# Designing an antibody Fv against uridylate kinase

The target is uridylate kinase from an unclassified Methylobacterium.

Target sequence: MTTILKIGGSLAADSDRRSALLADVAAGLHGRCVVVPGGGAYADAVRAAQIHEGFDDAEAHRRALAAMGRMAADFCSIEPRLARSPAPWAENIDTSWVWDPTNLQVGDPDIPETWDVTSDSLALWLALRMRAARCVLVKSADASSQEDADGLAQSGLMDAAFPAFAARYEGSIAIWGPTRNVTLRQRVVV

Starting Fv, with its heavy chain (HC) and light chain (LC) each numbered sequentially: VH: EVQLQQSGPELVKPGASVKVSCKASGYTLTFRILYWVKQSHGKSLEWIGYIVEILDYASYNQKFKGKATLTVDKSSSTAFMHLNSLTSEDSAVYYCARSWTIYSRALAYWGQGTSVTVSS VL: DIVLTQSPASLAVSLGQRATISCKASQSLFKKGIDGLNWYQQKPGQPPKLLIYAASHLESAIPARFSGSGSGTDFTLNIHPVQEEDAATYYCQQGREALLTFGGGTKLEIK

Modelled complex:
């Protein structure tokens, strides 16, 4: 069973935790994983460039996908046992990968090209595409218990499109904070 | 050039329903999140909800759950807000709006507004 | 919800002078390198018009006499020099969260 593991860019400030998570994935401690990198400082640079250059949100989104791809390369430098894949749904089901989403720059009919679709929403898009059993979003702060996907988007912990993707994805969704883990939705076991 | 054209004014009785339209031009509907905003006479602006148009998914301010329903017709590039069980407190101008630069969620494009008057 | 408190509620300013409008947020609007505070002008019978986004960035086609400043929780809109067409109500709005909230408004009159 596949776990989508999104590691946010804010974990750059907690490099020990990030390195440990990547090592755990490489060691198989979470089963077969596909790691989704946040854009981190590379995405922050896109936001700054948009202010000064004036390109539209669709172009910003395309550049943010490349920012995630650059972070994917950084993750593989941190944990050399992991390799990047542009298409983890086509890879061996027994192998863990770091997703490089740069090829999504050509567009997808189900992905709005907007800043309200970021790595959290793309992790759920990938989880849906791969029929993953679990999607885990690793955050640098603990989530409040008992909020649903709409509450998380409205409070700003997740992007605005996150609930739309969560509504389509049938697997479990969890948020891992530095001190506690919260289950947003439990998969129904048949 | 993005333009949002809303339906005309509505004068309705208490307990009725109204459907406000917002037709977009100058872009494809699959491009943006559309926001809906209420402004009562002499008062500030209140966010009602948003719709992720490409996914046909609406998220609502808790205050408006059960009052407002947001939908989209992708073939006509038209979004709709349905208000039910109208009372005098629903009398307001209603706007559709969208952000062009989302990291601050600034609403750069606004419809002209639809006045809804609920009279006894 | 993030509460935005505008002051003053109304303001009368002579032509050519400076108008200063304050917006204070109940929590920091700074996220991912950006302050998510926007400013609008609204004249009677019209929709709001975006003036300033991300605290300090002037929207296209807005005159340079409008400027925004501040960060975190404290933000300011300045209009200098004030002109007759600036008579309007001004609103701040936060977009740090998808749950958008607006300030109570400041009515600017030209005396």
């Amino acid at each position: 069973m596949t776990t989508i593991l999104k590691i946010g860019g804010s974990l750059a400030a907690d490099s020990d935790r990030r390195s440990a998570l990547l090592a755990d994935v490489a060691a198989g401690l979470h089963g077969r994983c596909v790691v989704v990198p946040g854009g981190g400082a590379y995405a922050d640079a896109v936001r700054a460039a948009q202010i000064h250059e004036g390109f539209d949100d669709a172009e910003a989104h395309r550049r943010a996908l490349a920012a995630m791809g650059r972070m994917a390369a950084d993750f593989c430098s941190i944990e050399p046992r992991l390799a990047r894949s542009p298409a983890p749904w086509a890879e061996n089901i027994d192998t863990s990968w770091v997703w490089d989403p740069t090829n999504l720059q050509v567009g997808d009919p189900d992905i709005p090209e907007t800043w309200d679709v970021t790595s959290d929403s793309l992790a759920l898009w990938l989880a849906l595409r791969m029929r993953a059993a679990r999607c885990v979003l690793v955050k640098s702060a603990d989530a409040s218990s008992q909020e649903d996907a709409d509450g998380l988007a409205q409070s700003g912990l997740m992007d605005a499109a996150f609930p739309a993707f969560a509504a389509r994805y049938e697997g479990s969704i969890a948020i891992w904070g530095p001190t506690r883990n919260v289950t947003l939705r439990q998969r129904v076991v048949v | 050039e993005v333009q949002l054209q809303q339906s005309g004014p509505e004068l309705v009785k208490p307990g009725a329903s109204v459907k406000v339209s917002c037709k977009a031009s100058g872009y494809t509907l699959t491009f943006r999140i559309l926001y809906w905003v209420k402004q009562s006479h002499g008062k500030s602006l209140e966010w009602i909800g948003y719709i992720v148009e490409i996914l046909d998914y609406a998220s609502y301010n808790q205050k408006f759950k059960g009052k407002a329903t947001l939908t989209v017709d992708k073939s006509s590039s038209t979004a709709f807000m349905h208000l039910n069980s109208l009372t005098s407190e629903d009398s307001a101008v209603y706007y559709c709006a969208r952000s062009w630069t989302i990291y601050s969620r600034a609403l750069a494009y606004w419809g002209q507004g639809t006045s809804v008057t609920v009279s006894s | 919800d993030i509460v935005l408190t505008q002051s003053p509620a109304s303001l009368a300013v002579s032509l050519g002078q400076r108008a200063t409008i304050s917006c204070k947020a109940s929590q920091s609007l700074f996220k991912k390198g950006i302050d998510g505070l926007n400013w609008y002008q609204q004249k009677p019978g019209q929709p709001p018009k975006l003036l300033i986004y991300a605290a300090s960035h002037l929207e296209s086609a807005i005159p340079a006499r409008f400027s925004g400043s501040g960060s975190g929780t404290d933000f300011t809109l300045n209009i200098h020099p004030v002109q007759e067409e600036d008579a309007a109500t001004y609103y701040c709005q936060q977009g740090r969260e998808a749950l958008l909230t607006f300030g109570g408004g400041t009515k600017l009159e030209i005396k």

All structures and outcomes here are computed, not measured: the effect of each swap comes from comparing how predicted interfaces score.

## 1. HC Y57V

HC Y57, in CDR-H2, hydrogen-bonds to target D150 and rests against P163, A164 and A167 on a target helix. The first design replaces it with valine.

Predicted affinity falls sharply, and the starting design remains the parent sequence. The model cannot place this variant with confidence. Valine has neither the hydroxyl nor the broad ring of tyrosine, so it probably gives up both the hydrogen bond and much of the helix contact.

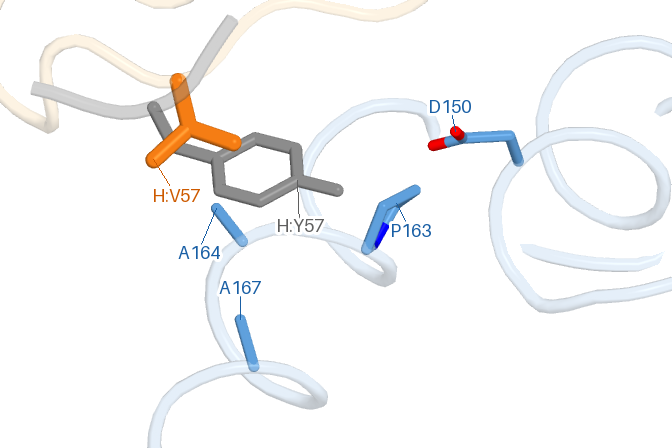
HC Y57V beside target D150, P163, A164 and A167, with the old side chain in gray, the new one in orange and target residues in blue. Only one of the repeated predictions is pictured each time, with dashes for its possible hydrogen bonds; the text follows the consensus of the predictions, so the two can differ.

## 2. HC Y50D

HC Y50, also in CDR-H2, lies against target A160 and hydrogen-bonds to its backbone. Here it becomes aspartate.

The result is a large predicted loss, and the swap is dropped. No reliable binding mode emerges. Aspartate is probably too short to reach the same backbone, and it puts a charge where an aromatic ring covered a nonpolar side chain.

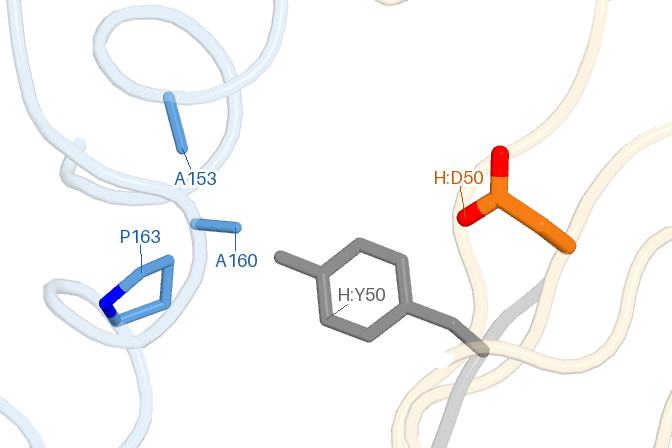
HC Y50D with target A153, A160 and P163.

## 3. HC Y50N and HC R105K

This design puts asparagine in place of HC Y50, the partner of target A160. It also puts lysine in place of HC R105, a CDR-H3 residue that forms a salt bridge with target D116.

The pair is far inferior by the score, and neither swap is kept. Again the placement is uncertain. Asparagine is neutral but as short as aspartate, which suggests that lost reach and ring surface matter in both designs. Lysine keeps the positive charge but lacks arginine's flat, hydrogen-bonding guanidinium group, and its share of the loss is unknown.

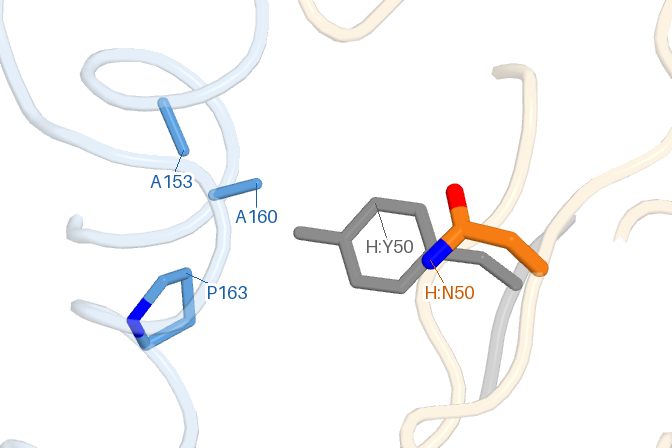
HC Y50N with target A153, A160 and P163.

## 4. HC Y103F and LC K31Q

HC Y103, in CDR-H3, leans on target R47 and I51, while LC K31, in CDR-L1, hydrogen-bonds to the backbone of target G156. They become phenylalanine and glutamine, respectively.

Predicted affinity is essentially unchanged, so the parent sequence stays. HC F103 still meets R47 but trades I51 for target W115, and LC Q31 only grazes G156. The tyrosine hydroxyl and the lysine's hydrogen bond both appear dispensable, although opposite effects could be cancelling.

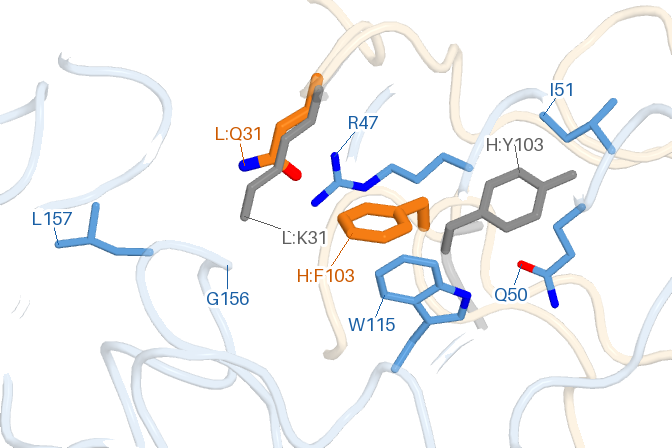
HC Y103F and LC K31Q with target R47, Q50, I51, W115, G156 and L157.

## 5. HC L55M and LC L99S

HC L55, in CDR-H2, sits among target D110, A164, F165 and R168, and its backbone hydrogen-bonds to R168. LC L99, in CDR-L3, touches target Q154 and shares a backbone-to-backbone hydrogen bond with it. The swaps are to methionine and serine, respectively.

Together they give a predicted loss and are discarded. HC M55 retains A164, F165 and R168 as neighbors but loses D110 and the hydrogen bond, while HC I54 slips away from target P109. LC S99 keeps its contacts and adds a hydrogen bond to the Q154 backbone. Flexible methionine may fill its site less firmly than leucine, but either swap could be responsible.

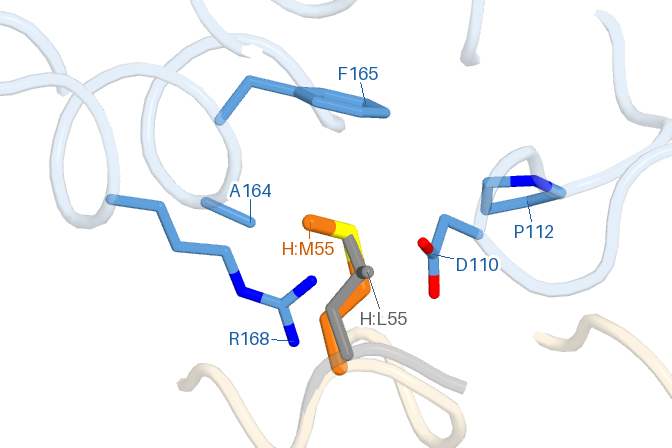
HC L55M with target D110, P112, A164, F165 and R168.

## 6. HC L55F

HC L55 now changes alone, placing phenylalanine where leucine meets target D110, A164, F165 and R168.

Predicted affinity rises, and this design becomes the parent sequence. HC F55 lies against A164, F165 and R168. Elsewhere, HC V52 gains contact with target A164, HC Y57 with target R187, and LC I34 with target R47.

The D110 contact, the R168 hydrogen bond and the contact between HC I54 and P109 all disappear, just as in the methionine design, so those losses alone cannot explain either outcome. A rigid aromatic ring probably fits better beside F165 and the long side chain of R168.

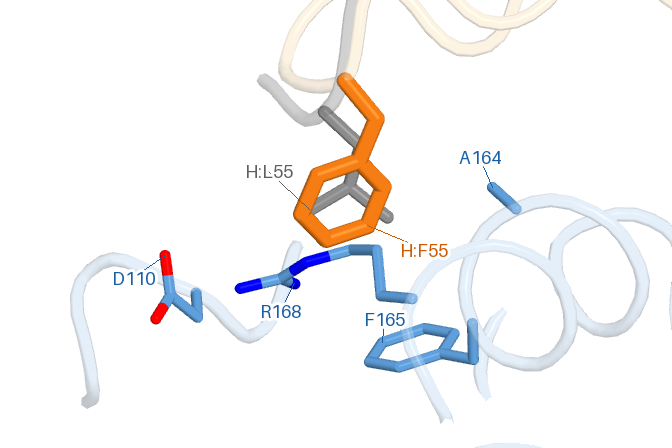
HC L55F with target D110, A164, F165 and R168.

## 7. HC F31R and LC K32H

HC F31, in CDR-H1, has no consistent target contact in the parent sequence. LC K32, in CDR-L1, lies against target R47, bringing like charges close together. The design introduces arginine at the first position and histidine at the second.

It is superior by the score, and both swaps are carried forward. HC R31 hydrogen-bonds to the backbone of target P109, and LC H32 keeps the contact with R47. HC F55 also reaches target D110, while HC Y57 leaves target R187. Histidine is mostly uncharged at neutral pH and plausibly relieves the repulsion, but that benefit cannot be separated from the arginine's.

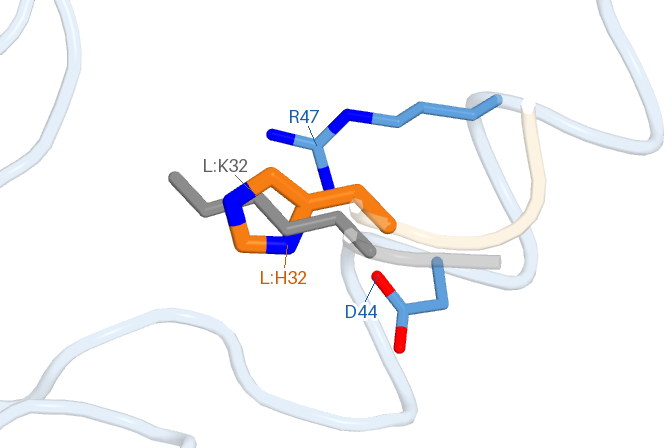
LC K32H with target D44 and R47.

## 8. LC L99R

Arginine replaces LC L99, which touches target Q154 and bonds to it backbone to backbone.

There is no appreciable predicted gain or loss, and leucine is retained. LC R99 preserves both interactions and also touches target S155. The hydrogen bond survives with leucine, serine and arginine alike, suggesting that this position contributes mainly through its main chain.

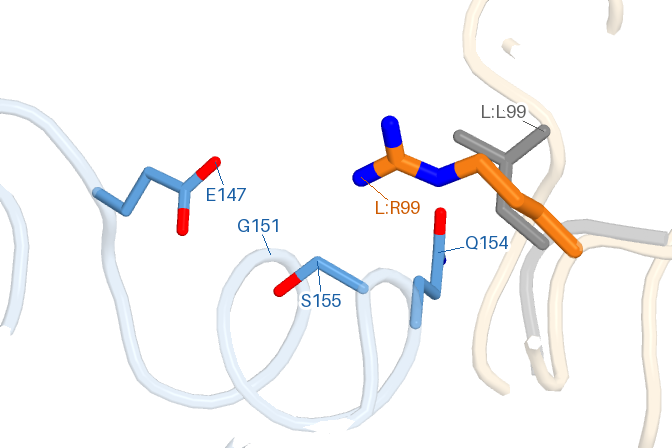
LC L99R with target E147, G151, Q154 and S155.

## 9. LC I34D and LC R96Y

LC I34, in CDR-L1, nestles against target R47 and I51, whereas LC R96, in CDR-L3, only brushes target S155. They change to aspartate and tyrosine, respectively.

Predicted affinity falls, leaving the parent sequence in place. LC D34 makes no salt bridge with R47 and hardly reaches I51, and LC Y96 finds no lasting partner. LC E97 gains contact with target Q154, but LC L99 loses its backbone hydrogen bond to that residue. The cost may come from lost nonpolar contact, a shift in CDR-L3, or both.

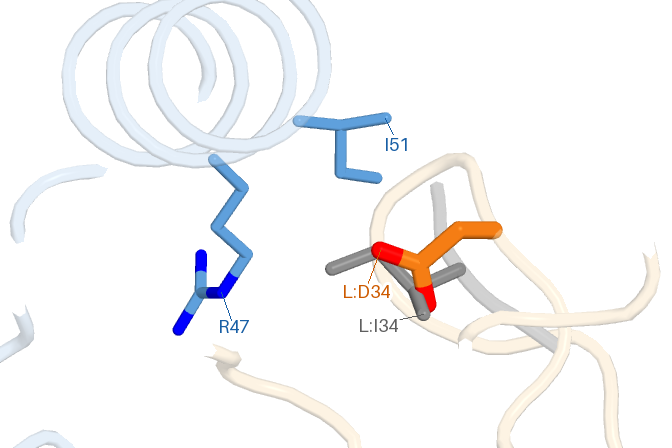
LC I34D with target R47 and I51.

## 10. HC F55V and HC T101S

In the parent sequence, HC F55 contacts target D110, A164, F165 and R168, and HC T101, in CDR-H3, hydrogen-bonds to target D57. Both side chains shrink, to valine and serine, respectively.

A large predicted loss follows, and both swaps are set aside. HC V55 reaches only A164, and HC S101 makes just glancing contact with target Q50 and D57. HC V52 also loses A164, and HC Y57 loses target A167. Valine seems too small to support the CDR-H2 contacts, though the missing bond to D57 may contribute too.

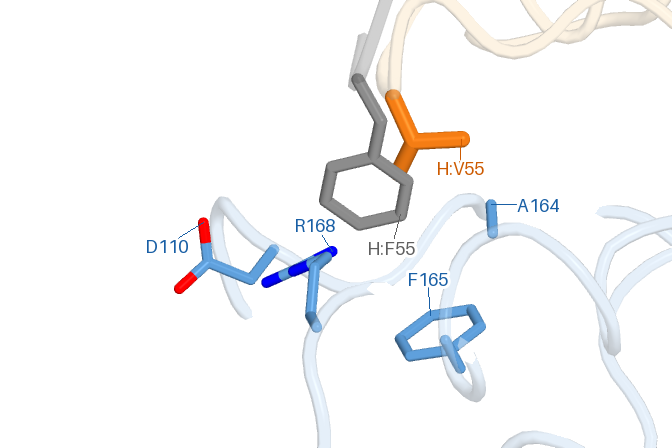
HC F55V with target D110, A164, F165 and R168.

## 11. HC I54E

HC I54, in CDR-H2, rests on D110 and P112 in a target loop. This swap makes it glutamate.

By the score, the design is far inferior to the parent sequence and goes no further. The model finds no dependable arrangement for the complex. Glutamate would bring a negative charge next to D110 and remove a nonpolar partner for P112, and both effects are likely to be unfavorable.

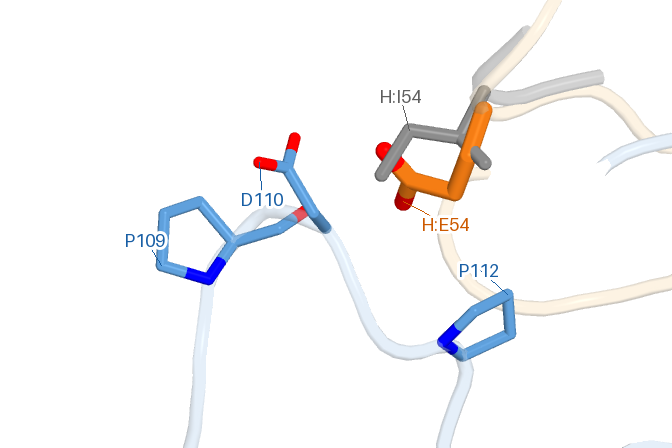
HC I54E with target P109, D110 and P112.

## 12. HC F55P and HC R105E

Proline replaces HC F55, the ring among target D110, A164, F165 and R168. Glutamate replaces HC R105, the salt-bridge partner of target D116.

Predicted affinity falls steeply, so the parent sequence is unchanged. With no trustworthy model of the complex, the explanation rests on chemistry. Proline removes the aromatic surface and constrains the loop backbone, while glutamate would turn attraction to D116 into repulsion. Either might be enough.

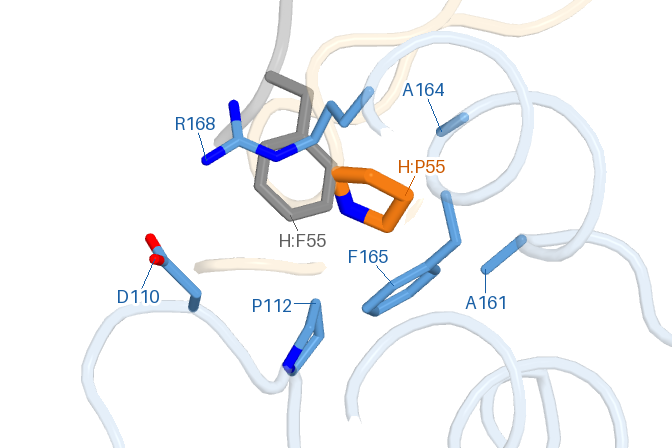
HC F55P, with the variant overlaid on the parent's pose, beside target D110, P112, A161, A164, F165 and R168.

## 13. HC S99A and LC E97Q

HC S99, in CDR-H3, has no regular contact with the target, and LC E97, in CDR-L3, touches target S155. They become alanine and glutamine, respectively.

The design brings a predicted gain and takes over as the parent sequence. LC Q97 stays against S155 and now hydrogen-bonds to its backbone, while LC H32 gains a hydrogen bond to target D44. Unlike glutamate, glutamine can donate a hydrogen bond from its side chain, which offers a likely reason. HC A99 still has no steady contact, but an indirect effect on its loop cannot be excluded.

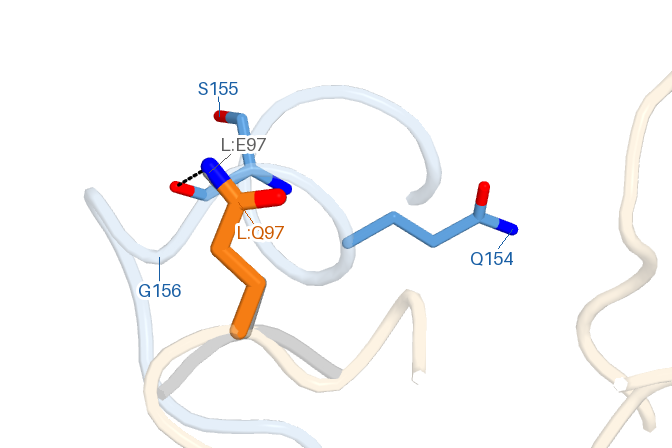
LC E97Q with target Q154, S155 and G156.

## 14. HC I54F

Phenylalanine takes the place of HC I54, which lies against target D110 and P112.

The variant is inferior by the score, and isoleucine stays. HC F54 keeps both contacts and adds target P109. HC R31 also gains a salt bridge with target E113, and HC F55 reaches P112. These additions do not explain the loss, though the larger ring may fit the loop awkwardly.

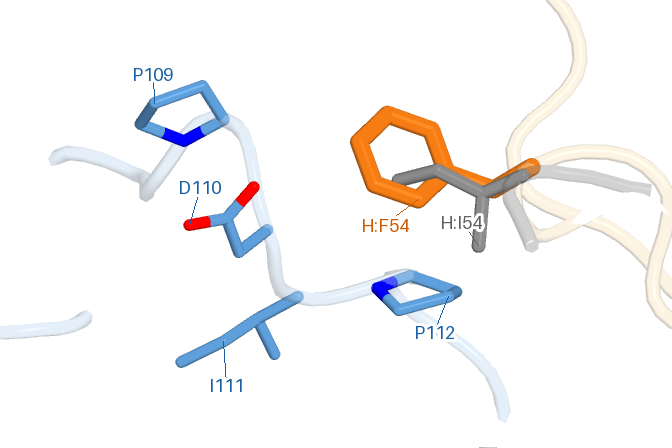
HC I54F with target P109, D110, I111 and P112.

## The resulting Fv

Design 13 is the best overall, carrying HC F31R, HC L55F, HC S99A, LC K32H and LC E97Q. It is far superior to the starting design by the score, and its interface is predicted with confidence.

Final sequence: VH: EVQLQQSGPELVKPGASVKVSCKASGYTLTRRILYWVKQSHGKSLEWIGYIVEIFDYASYNQKFKGKATLTVDKSSSTAFMHLNSLTSEDSAVYYCARAWTIYSRALAYWGQGTSVTVSS VL: DIVLTQSPASLAVSLGQRATISCKASQSLFKHGIDGLNWYQQKPGQPPKLLIYAASHLESAIPARFSGSGSGTDFTLNIHPVQEEDAATYYCQQGRQALLTFGGGTKLEIK

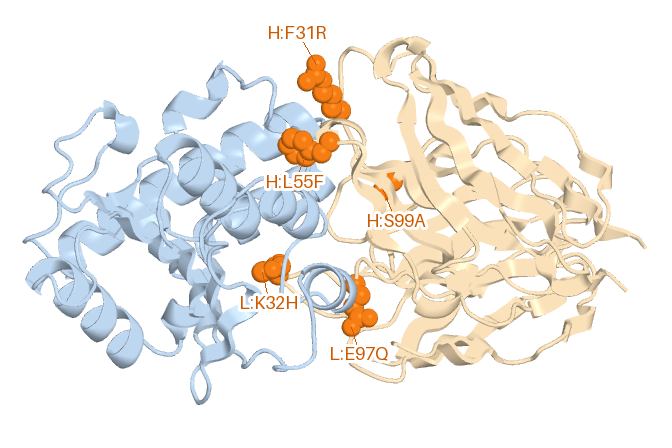
The final complex, with the target in pale blue, the binder in pale orange and side chains that differ from the start as orange spheres.

## What this target wants from a binder

The predictions favor an aromatic CDR-H2 against the target surface running from A160 to R168. HC Y50 reaches the A160 backbone, HC Y57 covers the helix while bonding to D150, and HC F55 lies beside F165 and R168. Next to them, isoleucine at HC 54 suits target D110 and P112 better than either glutamate or phenylalanine.

Around this core, the best-scoring design pairs HC R105 with target D116 and HC T101 with target D57. It sets LC H32 and the nonpolar LC I34 against target R47, and the neutral LC Q97 against S155. These preferences are less certain because each position was changed only alongside another. LC 99 accepts arginine as well as leucine, with its backbone bond to target Q154 intact.

The predictions argue against short side chains at HC 50, 55 and 57, against acidic residues facing target D110 or D116, and, more tentatively, against a positive charge beside target R47. Added contacts alone are an unreliable guide to predicted affinity, so each side chain should match the shape and charge of the surface it faces.